# Nanobody variants against a Saccharopolyspora Zf-HC2 domain-containing protein

Target, a Zf-HC2 domain-containing protein from Saccharopolyspora (possibly one domain of it): MYPFHWVPANGRRHASLDKRPWGNAYPSGMVVNTLCSQEVVADATREAWLWTTCDDCNAEARRVAEAVQGAPRLSV

Starting nanobody, numbered sequentially rather than by an antibody scheme: DVQLVESGGGLVQPGGSLRLSCAASDFTFSIYLMGWFRQAPGKEREFIGAISSSGSSTYYAVSEKGRFTISRDNSKNTLYLQMNSLRPEDTAVYYCAALTRRYGGGRQLYILYWGQGTLVTVSS

The predicted pose of the binder on its target:
């Protein structure tokens, strides 16, 4: 399981490192900080999930997914 | 490719102060937690402290309370370490690192990207 989660907003599917309140989704209306460095309002409608993927979020998400392979962990 | 470049290291007398900088590029700095580590000759890399993505929360290793301060400026993509009251045992290569939360891990973080290191020597 990767540390980022997908969120539809503003006509694109974005990705975020923000914690999901219930561990399953960002609810509509929640302000979410994206991997492309935007502050967006989540749109959890079924139609919004059909939007195209934000290219910048996708590139950063791929980088994170690769980096976590074998990454050292730290307990704080 | 992610780049983290530390600067500000050098020779300082005991009791002195240094401010280290870590310049970030080629990734979205503001979404990551950031941390400072150090490695003294012949020793394992040691955690110093971390700062939240917004800069609102800091966490320091128990051994470092009171002398070191971590800050960040997201508008400049830069992480800082202010070190005061330096002692010879603080001599080490200092590294910054980008961190993220482990899914479902609570207090665990992944160490994703390392900086190149900057040498700090504390000697009379």
């Amino acid at each position: 399981m990767y540390p980022f989660h997908w969120v539809p907003a503003n006509g694109r599917r974005h990705a975020s490192l923000d914690k999901r309140p219930w561990g399953n989704a960002y609810p509509s209306g929640m302000v979410v900080n994206t991997l492309c460095s935007q502050e967006v309002v989540a749109d959890a409608t079924r139609e919004a999930w059909l939007w195209t993927t934000c290219d910048d979020c996708n590139a950063e998400a791929r980088r994170v997914a690769e980096a976590v392979q074998g990454a050292p962990r730290l307990s704080v | 490719d992610v780049q983290l470049v530390e600067s500000g290291g050098g020779l300082v007398q005991p009791g002195g102060s240094l401010r280290l900088s870590c310049a970030a590029s080629d990734f979205t700095f503001s979404i990551y937690l950031m941390g400072w580590f150090r490695q003294a000759p012949g020793k394992e890399r040691e955690f110093i402290g971390a700062i939240s993505s917004s800069g609102s929360s800091t966490y320091y290793a128990v051994s470092e309370k009171g002398r070191f301060t971590i800050s960040r400026d997201n508008s400049k993509n830069t992480l800082y370490l202010q070190m005061n009251s330096l002692r010879p045992e603080d001599t080490a290569v200092y590294y910054c690192a980008a961190l993220t939360r482990r899914y479902g891990g609570g207090r665990q973080l992944y160490i994703l990207y390392w900086g190149q290191g900057t040498l700090v020597t504390v000697s009379s």

All structures and binding outcomes here were predicted by computation, and none was measured.

## Variant 1: I111→N

The CDR3 mutation I111→N was computed to be strongly unfavorable relative to the starting design. Binder I111 had formed a backbone hydrogen bond with target P72 and rested against target P72 and L74. With asparagine, the nanobody could not be placed reliably. Asparagine has the same backbone groups, so the likely cost was a polar amide on a nonpolar surface. The starting design remained the current lead.

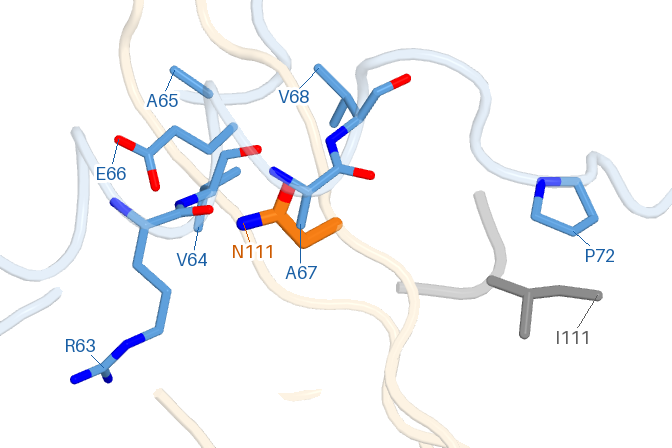
I111→N overlaid on the earlier pose near target A67, V68 and P72, with the old side chain gray, the new one orange and target residues blue. Here and below, any dashes link polar atoms that lie close in one sampled model; only those that persist from model to model count as bonds in the text.

## Variant 2: S53→A/L109→D

Together, S53→A in CDR2 and L109→D in CDR3 were computed to be highly unfavorable, and both were dropped. Binder S53 had no consistent partner, whereas L109 had paired its backbone with target L74 and leaned on target V76. The variant gave no dependable model of the complex. A carboxylate beside those hydrophobic residues seemed the likelier cause, although this pair could not separate the two mutations.

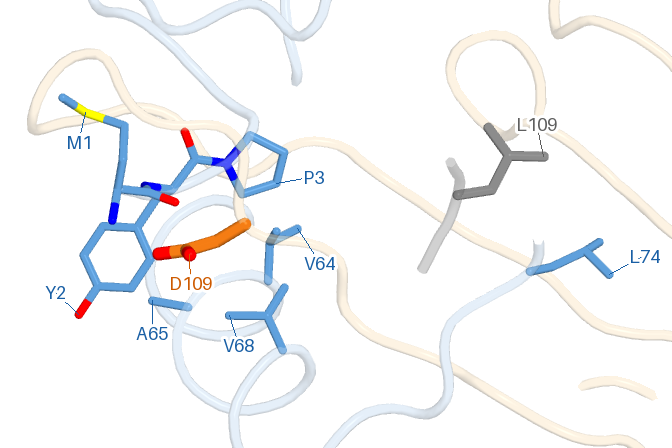
L109→D superimposed on the earlier pose, with target P3, V64, V68 and L74.

## Variant 3: R102→N/Q108→Y

The CDR3 pair R102→N/Q108→Y was computed to be neutral and was not kept. Binder R102 had held a positive charge near target R73; asparagine removed that charge and only grazed target M1. Binder Q108 had brushed target R73, L74 and S75, while tyrosine settled against R73.

Binder Y103 also shifted from target M1 toward L17, D18 and K19, and framework F47 lost target V76. These gains and losses may have offset each other.

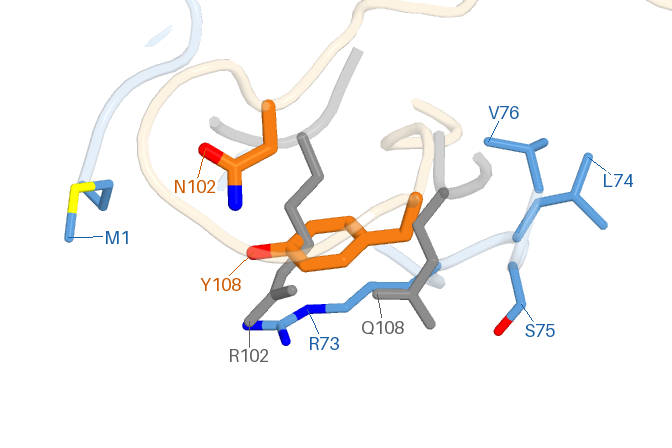
R102→N and Q108→Y with target M1 and R73 through V76.

## Variant 4: Y103→F/I111→W

Combining Y103→F with I111→W, both in CDR3, was computed to be very unfavorable, leaving the current lead unchanged. Binder Y103 had touched target M1 and H5 and hydrogen-bonded to R20, while binder I111 had lain against target P72 and L74. No trustworthy binding arrangement emerged for the variant. Phenylalanine lacks tyrosine's hydroxyl and tryptophan is much bulkier than isoleucine, so a lost hydrogen bond, crowding or both could have been responsible.

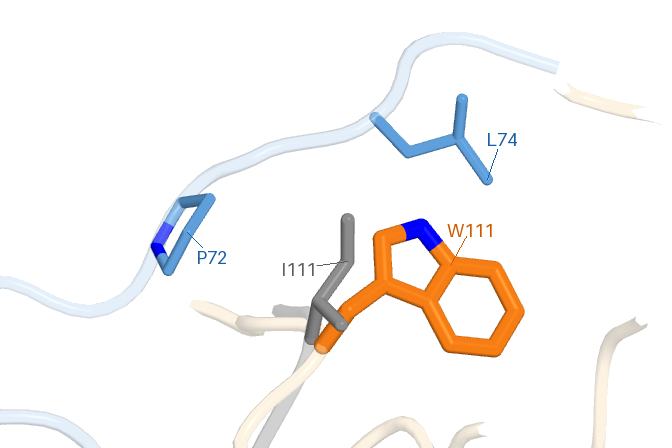
I111→W overlaid on the earlier pose beside target P72 and L74.

## Variant 5: Y113→F

Y113→F, at the end of CDR3, was computed to be favorable, and this variant became the current lead. Tyrosine had lain against target helix residues R63 and A67; in this model, phenylalanine kept the A67 contact. In CDR1, binder T28 gained contact with target E60, including hydrogen bonds from both its backbone and its side chain. A ring without a hydroxyl may have suited the small, nonpolar A67 better and let the nanobody settle differently along the helix.

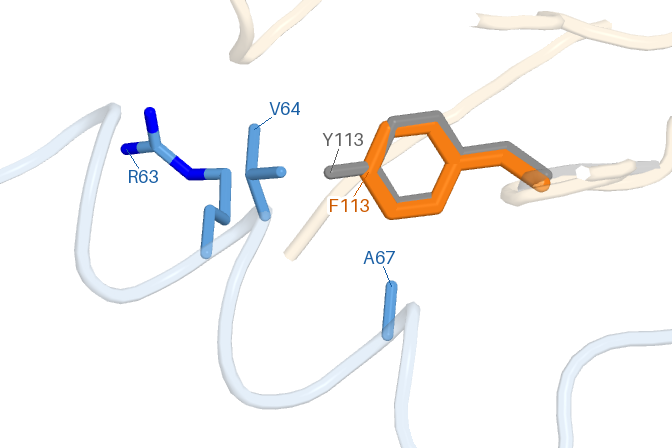
Y113→F beside target R63, V64 and A67.

## Variant 6: R102→D

Reversing a CDR3 charge with R102→D was computed to be favorable, and the mutation joined Y113→F in the current lead. The binder's arginine had sat against target R73, bringing two positive charges together. Aspartate formed a salt bridge with R73 instead, although binder Y110 lost its contact with target A71.

Replacing repulsion with attraction was the probable benefit. Uncharged asparagine had brought no gain in variant 3, suggesting that the negative charge mattered, though Q108→Y complicated that comparison.

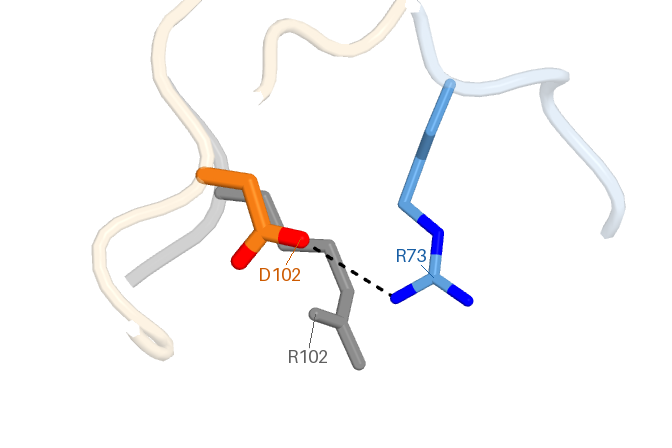
R102→D next to target R73.

## Variant 7: L109→D

On its own, L109→D in CDR3 was computed to be severely unfavorable and was discarded. Leucine had provided a backbone hydrogen bond to target L74 and a nonpolar contact with target V76; with aspartate, the position of the nanobody became uncertain. This mutation was therefore damaging without the S53→A that accompanied it in variant 2. Pairing with this hydrophobic stretch would probably strip water from the carboxylate without offering it a compensating partner.

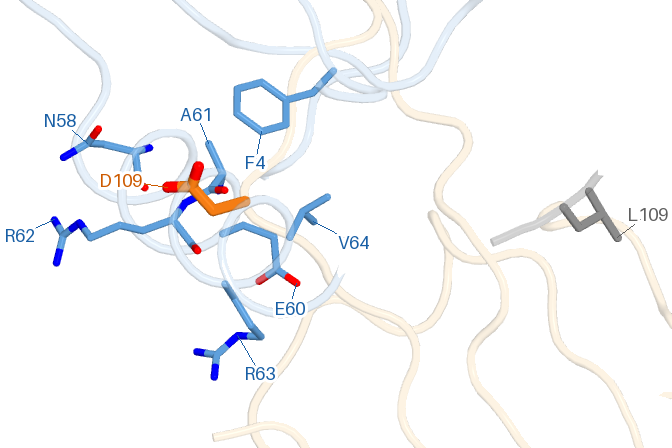
L109→D superimposed on the earlier pose, with target F4, E60, R63 and V64.

## Variant 8: Y59→F/T100→V

Y59→F in CDR2 and T100→V in CDR3 were jointly computed to be favorable, and both entered the current lead. Binder F59 touched target V76, as tyrosine had. Binder V100 kept threonine's contact with target P3 and also reached L17. Elsewhere, binder T28 lost its hydrogen bond to the backbone of target L35.

Valine resembles threonine in shape but has a methyl in place of the hydroxyl, a plausible match for proline and leucine. Both mutations removed a hydroxyl near nonpolar target residues, however, so neither could be credited alone.

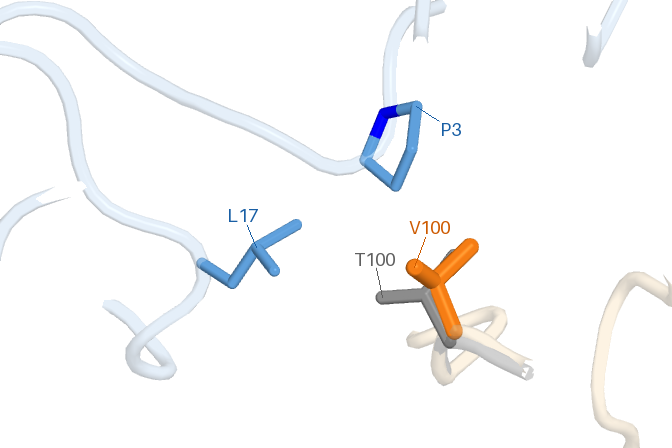
T100→V with target P3 and L17.

## Variant 9: I111→D

Placing an acid in CDR3 with I111→D was computed to be strongly unfavorable, so the current lead stood. Isoleucine had still been bonded to the backbone of target P72 and in contact with P72 and L74, but the aspartate variant yielded no reliable complex. As with asparagine in variant 1, a short, hydrophilic side chain seemed poorly suited to covering this patch.

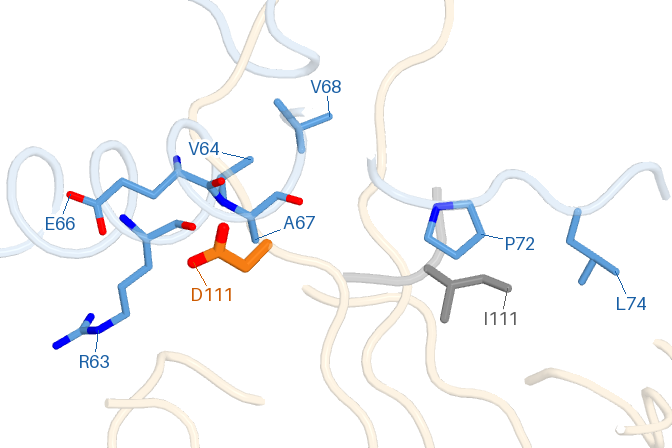
I111→D overlaid on the earlier pose near target V68, P72 and L74.

## Variant 10: F113→R

F113→R in CDR3 was computed to be unfavorable by a wide margin and was not retained. In the current lead's model, F113 lay against both target R63 and A67, whereas arginine found no lasting partner. CDR1 also lost hydrogen bonds from the D26 backbone to target R63, the T28 backbone to target E60, and S30 to target S37, although binder Y32 gained target L17. Losing the ring and bringing a positive charge near R63 may have loosened this whole side of the interface.

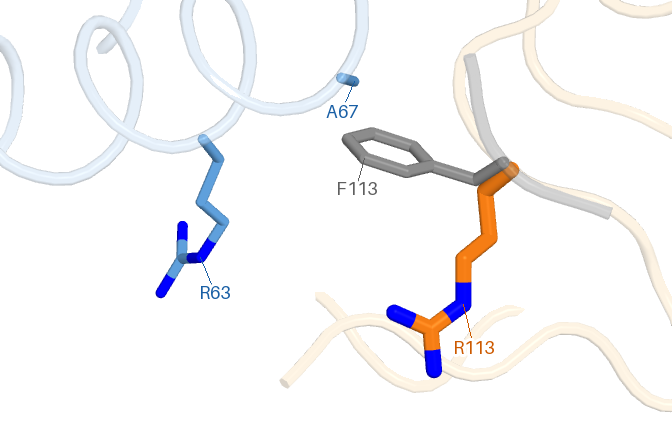
F113→R beside target R63 and A67.

## Variant 11: F27→S/I31→L

The CDR1 combination F27→S/I31→L was computed to be unfavorable and was set aside. Binder F27 had only skimmed target E60 and R63, and serine formed a hydrogen bond to target S37 instead. Binder I31 had fitted among target L17, L35, S37 and E60, of which leucine kept only L35.

Binder D1 gained a salt bridge with target R63, and binder Y32 reached target L17, but the hydrogen bonds from binder D26 to target R63 and binder T28 to target E60 disappeared. Either mutation could have reshaped CDR1, and the new contacts apparently did not repay the losses.

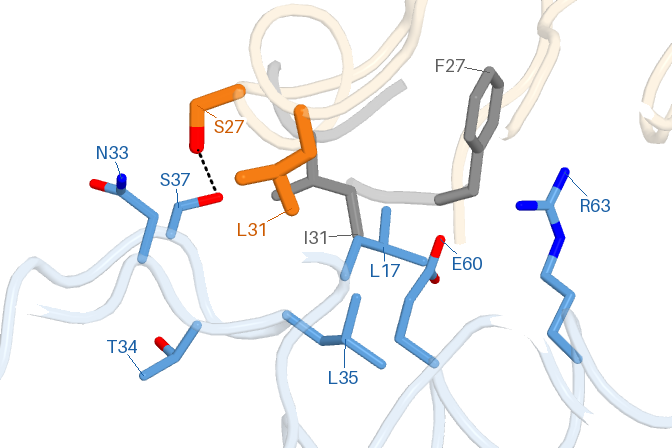
F27→S and I31→L among target L17, L35, S37, E60 and R63.

## Variant 12: T28→I/L109→F

Pairing T28→I in CDR1 with L109→F in CDR3 was computed to make little difference, and neither was carried forward. Binder I28 lost threonine's side-chain hydrogen bond to target E60 but stayed against it and kept the backbone bond. Binder F109 preserved the backbone pairing and contact with target L74 while losing V76, and binder I31 lost target L17. In this combination the T28 hydroxyl appeared dispensable, and position 109 tolerated a different hydrophobic side chain far better than it had aspartate.

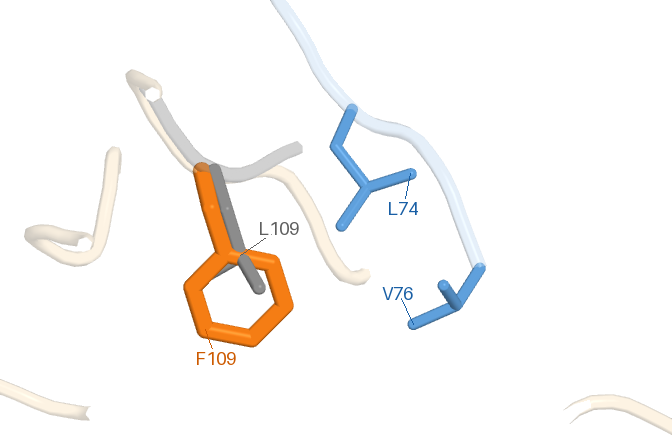
L109→F with target L74 and V76.

## Variant 13: L112→Y

The CDR3 mutation L112→Y was computed to be highly unfavorable and was rejected. Leucine had nestled against V64, A67 and V68, a nonpolar face of the target helix. With tyrosine, the prediction settled on no credible placement. The longer, rigid side chain with its polar tip probably did not fit the space that leucine had filled.

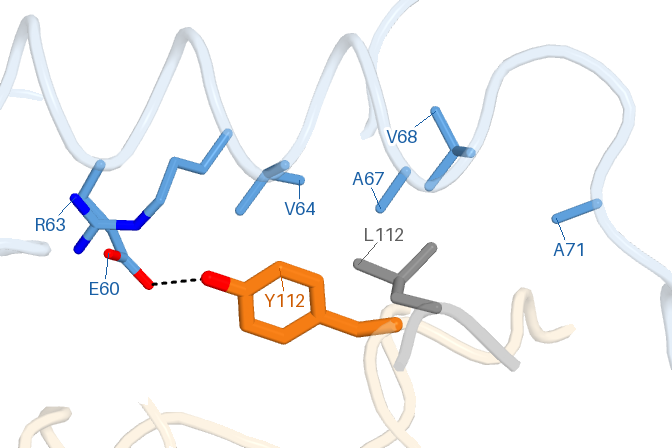
L112→Y near target V64, A67, V68 and A71.

## Variant 14: F59→V

Shrinking a CDR2 side chain with F59→V was computed to be essentially neutral, and the current lead kept F59. Both residues touched target V76, and the variant added a contact between framework F37 and target L74. An aromatic ring thus seemed unnecessary at binder position 59, where a smaller nonpolar group served about as well.

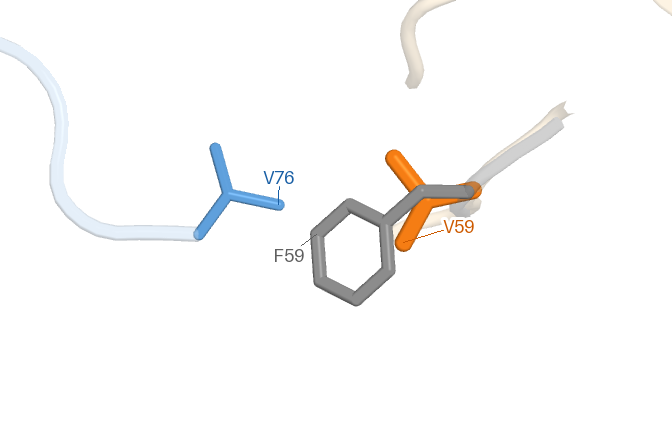
F59→V next to target V76.

## Variant 15: Y110→D

For Y110→D in CDR3, the computed effect was very unfavorable, and tyrosine was retained. Binder Y110 had spanned target V68 and R73, while the aspartate variant could not be positioned with any certainty. An acid near R73 had helped at binder position 102, but here it replaced a broad ring already in contact with the target. The loss of that surface probably outweighed any charge attraction.

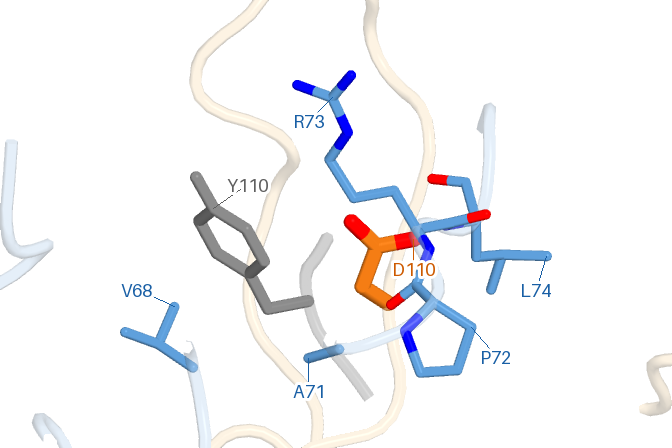
Y110→D superimposed on the earlier pose near target V68, P72 and R73.

## Variant 16: I31→V/I111→F

I31→V in CDR1 with I111→F in CDR3 was computed to be strongly unfavorable, and neither mutation was kept. Binder V31 held on to target L17 and L35 but lost isoleucine's contacts with S37 and E60. Binder F111 kept the backbone bond to target P72 and the contacts with P72 and L74, and added R73. Binder Y110 gained target A71.

These modest changes did not readily explain so large a drop. Reduced coverage at position 31 or strain from the ring at 111 could each have contributed.

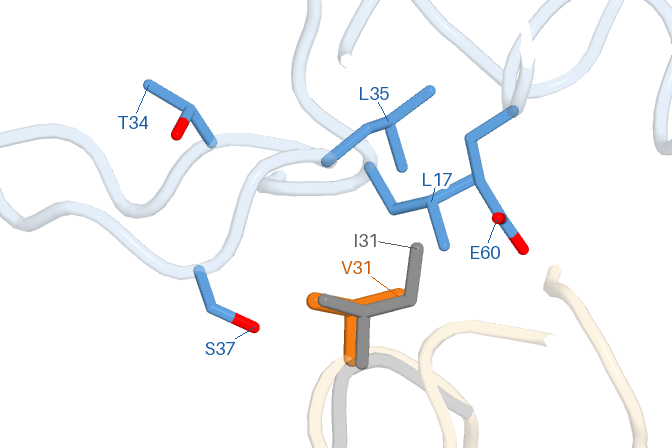
I31→V among target L17, L35, S37 and E60.

## Variant 17: S30→Q

In CDR1, S30→Q was computed to be neither favorable nor unfavorable, so serine stayed. Both residues hydrogen-bonded to target S37, and the longer glutamine also rested against it. Binder position 30 appeared to accept polar side chains of different lengths, with no evident reward for the extra contact.

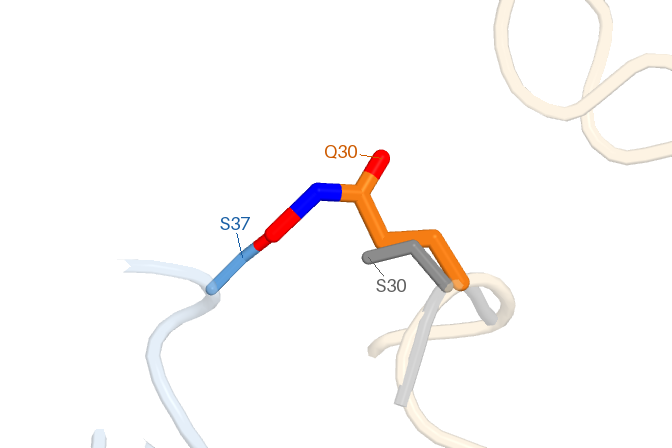
S30→Q beside target S37.

## Variant 18: D26→W/F113→M

The variant carrying D26→W in CDR1 and F113→M in CDR3 was computed to be severely unfavorable and was dropped. Binder D26 had made a backbone hydrogen bond to target R63, whereas tryptophan only brushed target E60 and R63. Binder M113 did not maintain phenylalanine's contacts with target R63 and A67.

The binder also lost the T28 backbone bond and I31 contact with target E60, and the S30 bond to target S37, while its Y32 gained target L17. The resemblance to variant 10 suggested that a ring at 113 helped seat CDR1, but the bulky tryptophan could also have displaced the loop.

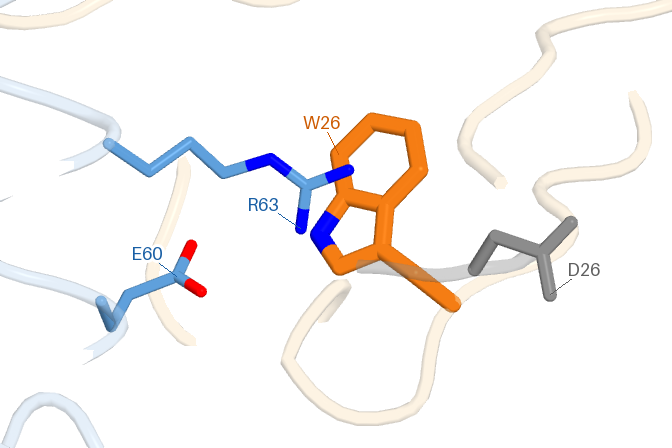
D26→W near target E60 and R63, with the earlier binder overlaid on the new pose.

## Variant 19: I111→M

I111→M in CDR3 was computed to be roughly neutral, and the current lead was unchanged. Methionine preserved isoleucine's backbone bond to target P72 and its contacts with P72 and L74, and also reached R73. Framework F37 gained target L74. Unlike asparagine or aspartate, a flexible nonpolar chain could apparently stand in for isoleucine.

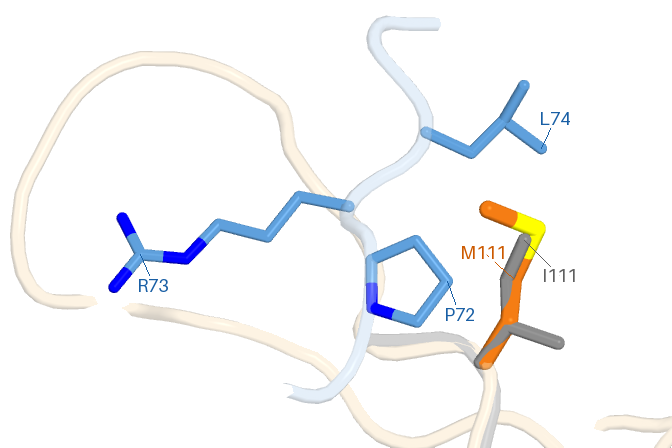
I111→M with target P72, R73 and L74.

## Final design: Y59→F/T100→V/R102→D/Y113→F

The best design overall was variant 8, which combined its own two mutations with those from variants 5 and 6. It was computed to be far more favorable than the starting nanobody, and its interface was predicted with confidence.

Final sequence: DVQLVESGGGLVQPGGSLRLSCAASDFTFSIYLMGWFRQAPGKEREFIGAISSSGSSTFYAVSEKGRFTISRDNSKNTLYLQMNSLRPEDTAVYYCAALVRDYGGGRQLYILFWGQGTLVTVSS

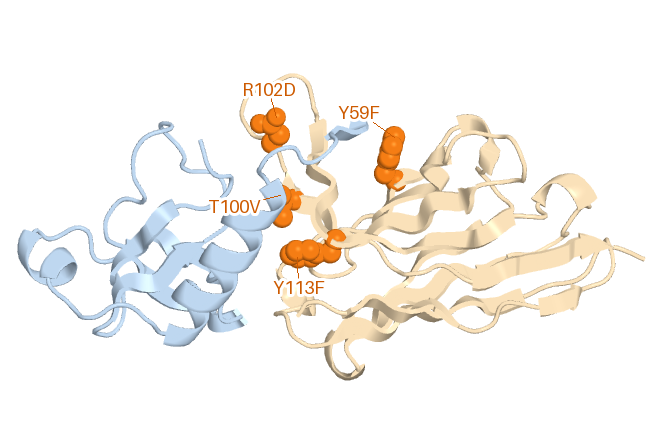
The whole final complex, with the target pale blue, the binder pale orange and the side chains that differ from the start as orange spheres.

## What the predictions favored against this target

The predictions favored a CDR3 that paired its backbone with the end of the target chain, joining binder R107, L109 and I111 to target V76, L74 and P72, respectively. The side chains from 109 to 112 appeared to carry much of the interface through nonpolar contact. Position 109 suited leucine and tolerated phenylalanine in a paired variant, while 111 suited isoleucine or methionine. Binder Y110 covered target V68 and R73, and binder L112 fitted the helix face at target V64, A67 and V68.

Around that core, the models preferred phenylalanine at binder position 113, against target R63 and A67, and aspartate at 102, opposite target R73. Nonpolar residues at binder positions 59 and 100 were favored as a pair, with either phenylalanine or valine serving at 59. In CDR1, the preferred arrangement kept backbone hydrogen bonds from D26 and T28 to target R63 and E60, with binder I31 lying among target L17, L35, S37 and E60. Binder position 30 accepted serine or glutamine.

The clearest things to avoid were aspartate at binder positions 109, 110 or 111, asparagine at 111, tyrosine at 112 and arginine at 113. Aromatic residues at 111, methionine at 113 and the replacements tried at 26, 27 and 31 were suspect, though each was seen only in a pair. Extra contacts alone often brought no predicted gain, and the favorable variants were those that matched a target charge or removed hydroxyls beside nonpolar target surface.